Target, a DUF4240 domain-containing protein from Chitinophaga: MNMQAIFDHFNTHQEIPVDDVTWMIANKLEVYNALQVRTNRNFAIRLLASLVDLRKTYMHDIGIQDIAFGCLMVALHRQIGDCLLVWKAKNTDFDTYCGVDIELVPFMGLPATIAYLKTNTDPDAAKALTYIAGCDEEEDFGDLDRYYAHNDQHWFMTM

Starting design, a 64-residue minibinder: GQIYFEDVVAGLPESEIRIGKRLWDQVAEEAGKVLKLDMSRKERNRLHQKYMLIFAKRLEERLS

Computed backbone of the complex, before any changes:
Amino acid sequence: MNMQAIFDHFNTHQEIPVDDVTWMIANKLEVYNALQVRTNRNFAIRLLASLVDLRKTYMHDIGIQDIAFGCLMVALHRQIGDCLLVWKAKNTDFDTYCGVDIELVPFMGLPATIAYLKTNTDPDAAKALTYIAGCDEEEDFGDLDRYYAHNDQHWFMTM
Amino acid sequence: GQIYFEDVVAGLPESEIRIGKRLWDQVAEEAGKVLKLDMSRKERNRLHQKYMLIFAKRLEERLS
Repeated sequence: MNMQAIFDHFNTHQEIPVDDVTWMIANKLEVYNALQVRTNRNFAIRLLASLVDLRKTYMHDIGIQDIAFGCLMVALHRQIGDCLLVWKAKNTDFDTYCGVDIELVPFMGLPATIAYLKTNTDPDAAKALTYIAGCDEEEDFGDLDRYYAHNDQHWFMTM
Repeated sequence: GQIYFEDVVAGLPESEIRIGKRLWDQVAEEAGKVLKLDMSRKERNRLHQKYMLIFAKRLEERLS
């Protein structure tokens, strides 16, 4: 199993088999490195959706660290609208709600994220704004540039 | 660190994990009644661990 074979299958069938998901959560740094070399937003979105769906069915097989990993793969493509996909993934269940880093949602920065969420009519946008309003900007977000400077070192990338 | 569902059910057979999943859904629903979106991170984490301990105790009792 390698990333090229996984990408080839995805490009041909528009799917990520469970065995490929299982391999990728055991080889997160290889996935990260491959997506840094050649970005693929549609793949990252499908990977996150697959992780969420598998966690809903087999909660003990997909950890909160694996959901956070999928969130990071989407976040690194820096498309502002995807902040809601990350927020929704964080809300998969009580464990992911509490355990997935809130820093993964405002990957384009807090001002841009808040501005986008205020203009979005999705009910989840209002919920994300309420959650962020309850956060302490300095304590909970700190320096987002620093957070995203060492993506291979997050707690969820090494577990 | 935080304790999660998978930590509580680690090493259990699949049949007991299924029991755990159902019980956790009930406990998480109870927690949802007191959870507020604008809670601080510290309050949210404390609440999460409180209900995780409740879950662990109920599961242990159910499986005994």

The site on the target combined a loop, running from M59 to G63, with a helical surface carrying F94, D95, Y97 and C98. Farther along lay W87, K127, T130 and Y131, and the acidic residues E103 and D140. The binder had three helices and met the site with both helices and loops. All structures and outcomes here were computed, so every statement about binding reflects a prediction and not a measurement. Each variant was made from the current lead, initially the starting design, and compared with it.

## Variant 1: K21D

Binder K21, in helix 2, rested against target M59. Changing it to aspartate ranked far worse. D21 hardly reached M59, which suggests that the long hydrocarbon stem of lysine provided a contact that a short, charged side chain could not.

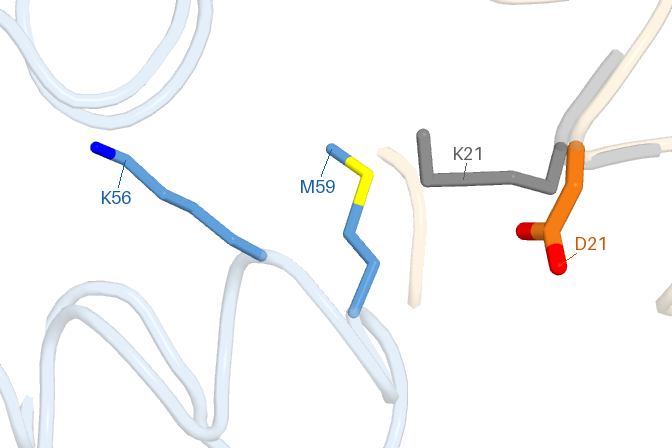
K21D beside target K56 and M59, with the old side chain in gray, the new one in orange and target residues in blue. Throughout, dashed lines are the polar contacts of just the one model drawn; the text counts only contacts that most of the models share.

## Variant 2: I17V

One turn earlier in helix 2, binder I17 lay against target H60. Shortening it to valine left the ranking about the same, and the lead was unchanged. V17 still met H60, so the extra carbon of isoleucine appeared dispensable.

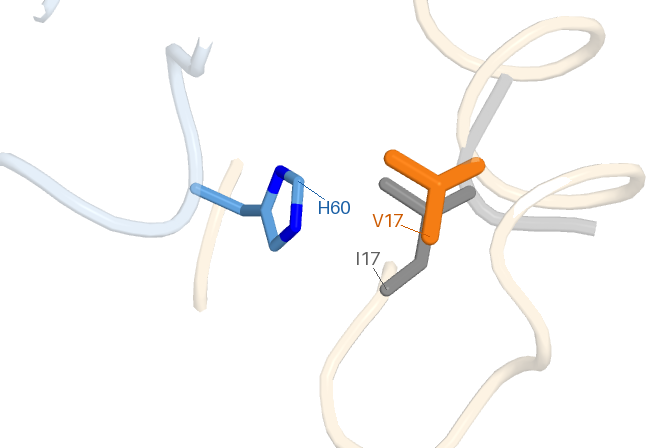
I17V beside target H60.

## Variant 3: K42E

Binder K42, in helix 3, only grazed target E139. The predicted effect of reversing its charge was strongly negative. The variant could not be placed confidently on the target. Repulsion is a plausible cause, since the change brought a negative charge near E139 and the neighbouring D140.

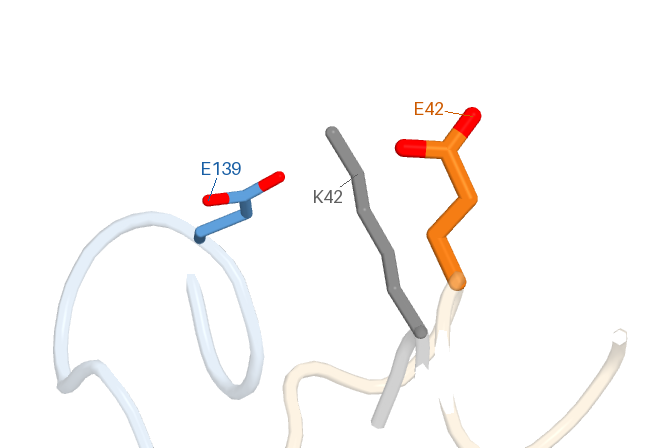
K42E near target E139.

## Variant 4: L37H

Binder L37, in the loop between helices 2 and 3, nestled among target W87, Y97, K127 and T130. Histidine here was predicted to diminish binding sharply. H37 kept only T130, while binder R41 lost its salt bridge to target D140 and binder R44 lost contact with target C98. A polar, flat ring probably fitted this largely nonpolar pocket poorly and unsettled the adjoining helix.

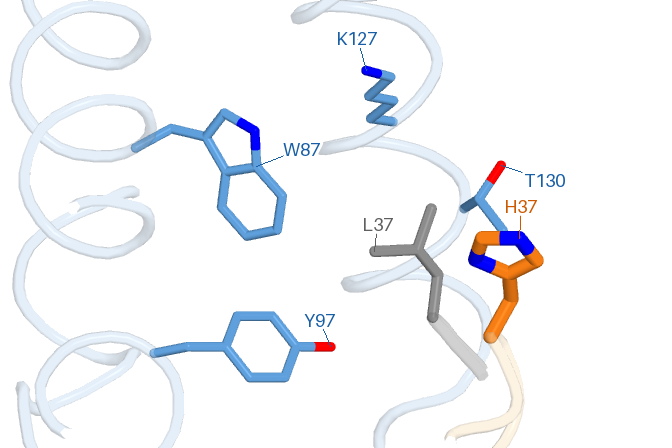
L37H with target W87, Y97, K127 and T130.

## Variant 5: I17L

This change swapped binder I17, the contact with target H60, for its isomer leucine. It ranked about level with the current lead and was not carried forward. L17 kept the contact, although binder E14 lost its hydrogen bond to H60. Neither that bond nor the branching of the side chain seemed to matter much.

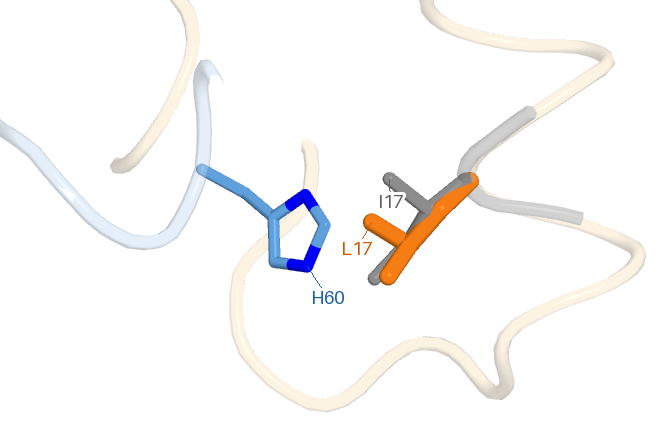
I17L next to target H60.

## Variant 6: I17Y

Tyrosine next replaced binder I17 opposite target H60. The variant ranked worse. Y17 touched H60 and added a hydrogen bond to the backbone of target M59, while the bond from binder E14 to H60 disappeared. Leucine had lost that same bond without penalty, so the bulk or polarity of tyrosine is the likelier cause.

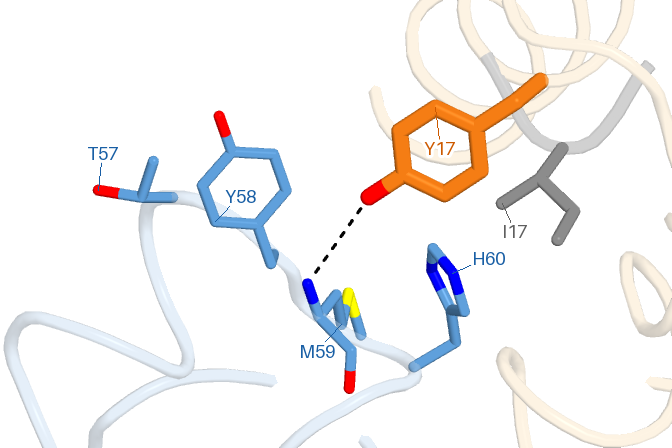
I17Y along target T57, Y58, M59 and H60.

## Variant 7: H48R

Binder H48, in helix 3, contacted target F94 and C98 and hydrogen-bonded to D95. With arginine in its place, the design ranked far worse. The prediction gave no reliable binding arrangement, leaving no new contacts to interpret. Arginine can pair with aspartate, but it may have been too long for a space that suited a compact ring.

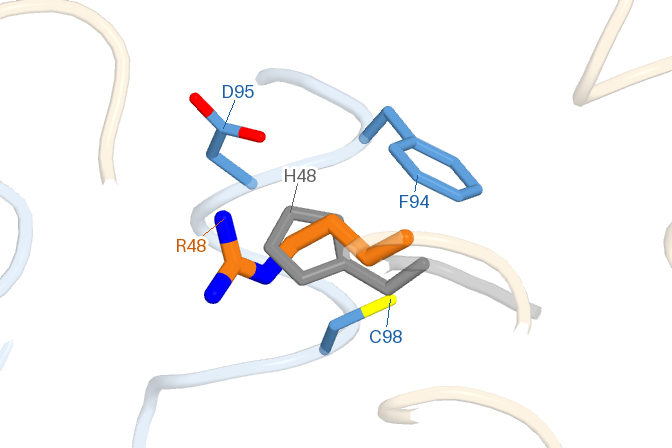
H48R with target F94, D95 and C98.

## Variant 8: K21W

Binder K21, lying against target M59, was changed to tryptophan. The predicted effect was large and negative. W21 contacted target Y58 instead, and binder F5 and W24 both lost M59. The broad ring apparently disrupted the cluster around that methionine. Together with K21D, this pointed to a need for a long but slender side chain.

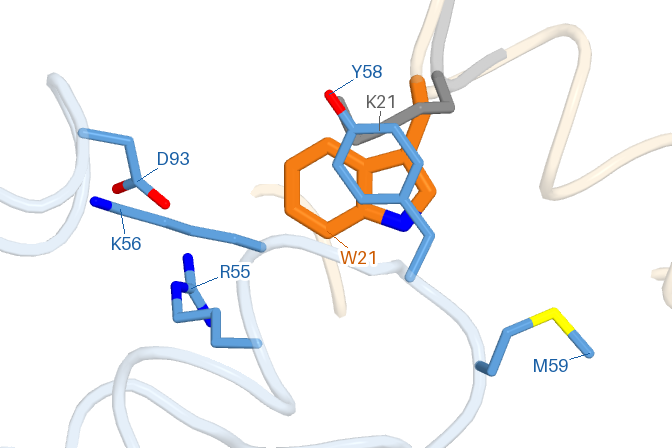
K21W among target R55, K56, Y58, M59 and D93.

## Variant 9: L35V

Binder L35, in the same loop as L37, touched target F94 and Y97. Valine was predicted to diminish binding greatly. V35 retained F94 but not Y97, suggesting that the reach of leucine was needed to span both aromatic rings.

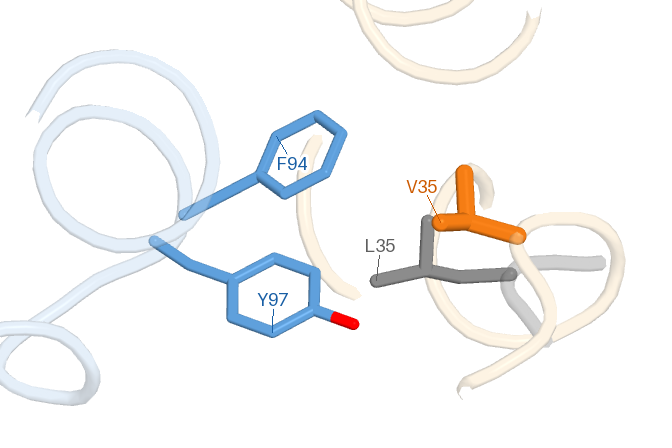
L35V beside target F94 and Y97.

## Variant 10: E6M

Binder E6, in helix 1, formed a salt bridge with target R55 and a hydrogen bond to the backbone of I64, but also sat near the like charge of D95. A change to methionine ranked better, and this variant became the current lead. M6 lay against target H60 and G63. The polar bonds of E6 were gone, as was the bond from binder E14 to H60. Relief of repulsion and the new nonpolar contact probably outweighed those losses, though their shares could not be separated.

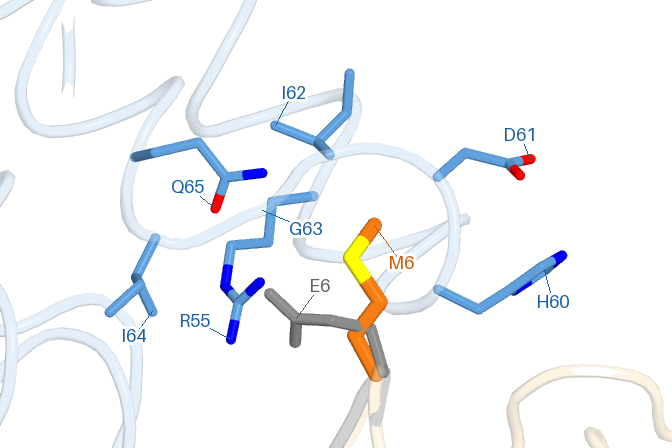
E6M with target R55 and the stretch from H60 to Q65.

## Variant 11: L37F

In the lead carrying M6, phenylalanine replaced binder L37 among target W87, Y97, K127 and T130. This ranked far worse, and the position of the binder became uncertain. Since a nonpolar ring fared poorly just as histidine had, the pocket probably depended on the size and shape of leucine as well as its hydrophobicity.

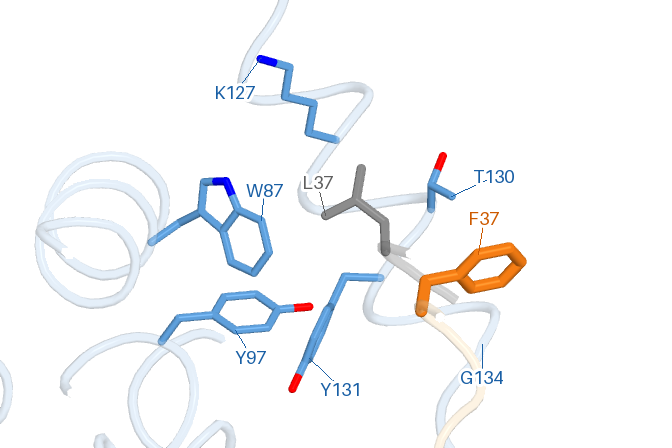
L37F with target W87, Y97, K127, T130, Y131 and G134.

## Variant 12: W24Y

Binder W24, in helix 2, contacted target M59 and F94. Tyrosine was predicted to boost binding, and the change joined M6 in the current lead. Y24 kept both contacts, also lay against target D95, and hydrogen-bonded to its side chain and backbone. Binder Y51 and M52 gained contact with F94. The smaller ring likely let helix 3 settle closer, while its hydroxyl engaged polar groups that tryptophan had not.

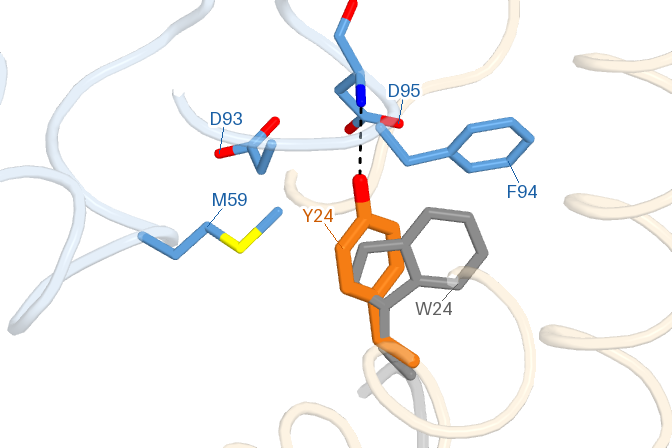
W24Y with target M59, D93, F94 and D95.

## Variant 13: R44N

Binder R44, in helix 3, ran along target Y97, C98 and Y131 and hydrogen-bonded to Y131. Asparagine had little predicted effect, so the lead kept arginine. N44 only brushed those residues, and binder Y24 lost contact with target F94. The contacts did not explain why such losses cost so little.

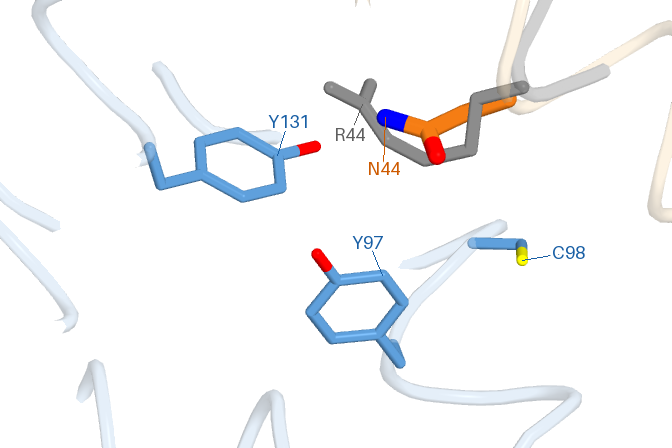
R44N near target Y97, C98 and Y131.

## Variant 14: F5L

Binder F5, in helix 1, sat against target M59 and H60, with a backbone hydrogen bond to D95. The leucine variant ranked far worse. L5 kept the backbone bond but moved its side-chain contact to target F94.

Its neighbours shifted too. Binder M6 traded target G63 for M59 and a backbone bond to D95, while binder Y24 lost F94 and its bond to the D95 side chain, bonding to D93 instead. The phenyl ring seemed to hold this whole part of the interface in position.

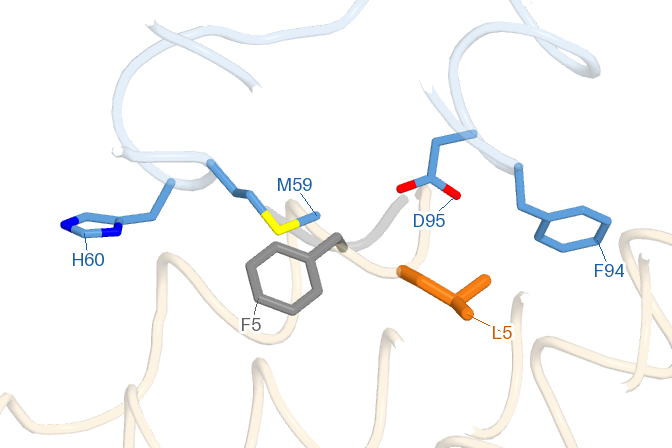
F5L with target M59, H60, F94 and D95.

## Variant 15: L35P

Proline replaced binder L35, the loop residue spanning target F94 and Y97. The predicted effect was strongly negative. P35 made no lasting contact with the target, and binder F5 and R44 lost target H60 and C98, respectively. A new salt bridge from binder K42 to target E139 did not compensate. As with valine, lost reach was a likely cause, and proline may also have distorted the loop.

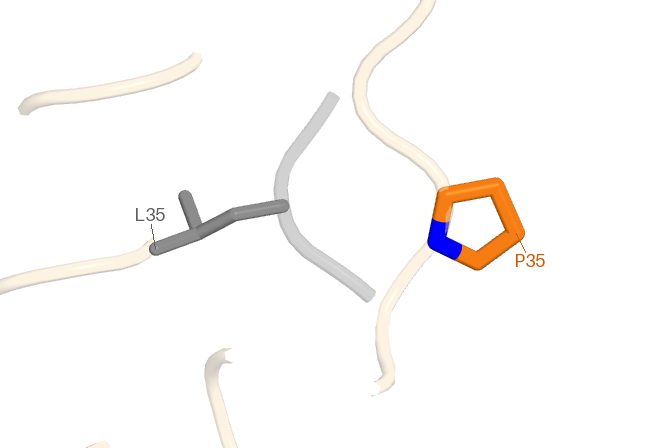
L35P, with the old binder laid onto the new pose and no target residue close enough to be drawn.

## Variant 16: A28Q

Binder A28, in helix 2, touched target F94. Glutamine ranked about the same and was not adopted. Q28 contacted target D93 and F94 and hydrogen-bonded to the F94 backbone. Binder Y24 also gained a bond to that backbone but no longer lay against F94. The gains may have been offset by that loss, or by the cost of taking polar groups out of water.

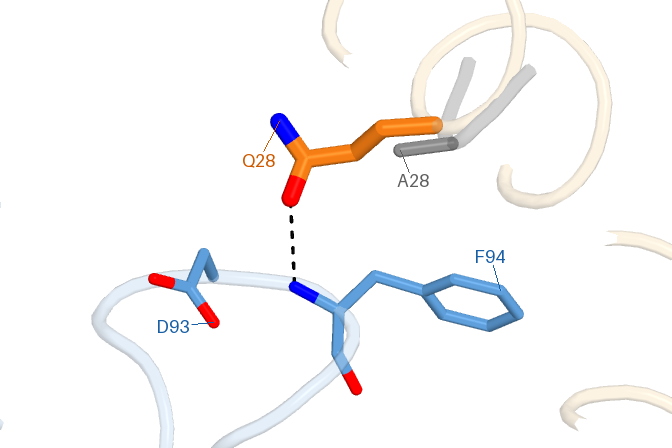
A28Q beside target D93 and F94.

## The final design

The best design overall carried E6M and W24Y. It ranked far better than the start, and its predicted interface was confident.

Final sequence: GQIYFMDVVAGLPESEIRIGKRLYDQVAEEAGKVLKLDMSRKERNRLHQKYMLIFAKRLEERLS

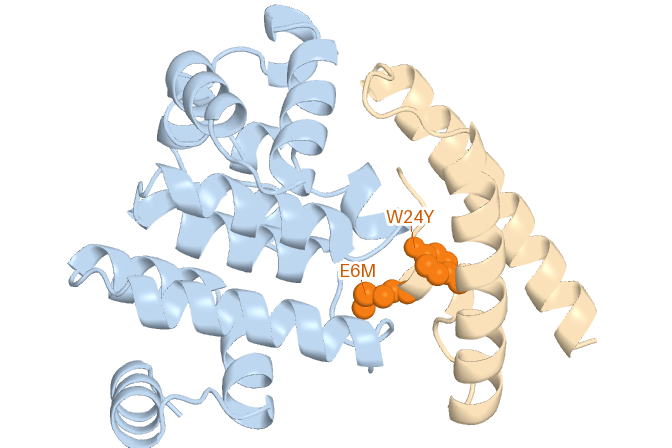
The whole final complex, with the target in pale blue, the binder in pale orange and the side chains that differ from the start as orange spheres.

## What this target wants

Around target M59 and H60, the predictions favored phenylalanine at binder position 5, methionine over glutamate at 6, and a long, slender lysine at 21. At target F94 and D95, they favored tyrosine at binder position 24 and histidine at 48, both rings able to combine close contact with hydrogen bonding. Leucine was preferred at binder positions 35 and 37, covering target F94 and Y97 and filling the pocket by W87, K127 and T130.

Other binder positions were more forgiving. Position 17 accepted isoleucine, valine or leucine, 28 accepted alanine or glutamine, and 44 accepted arginine or asparagine. Binder Y4, A31, R41, Y51 and M52 also met the target, but were never varied.

The predictions argued against acidic side chains at binder positions 6, 21 and 42, rings at 17, 21 and 37, shorter side chains at 5 and 35, and arginine at 48. Added hydrogen bonds or salt bridges did not by themselves earn a better rank, and were best judged alongside what happened to the surrounding nonpolar contacts.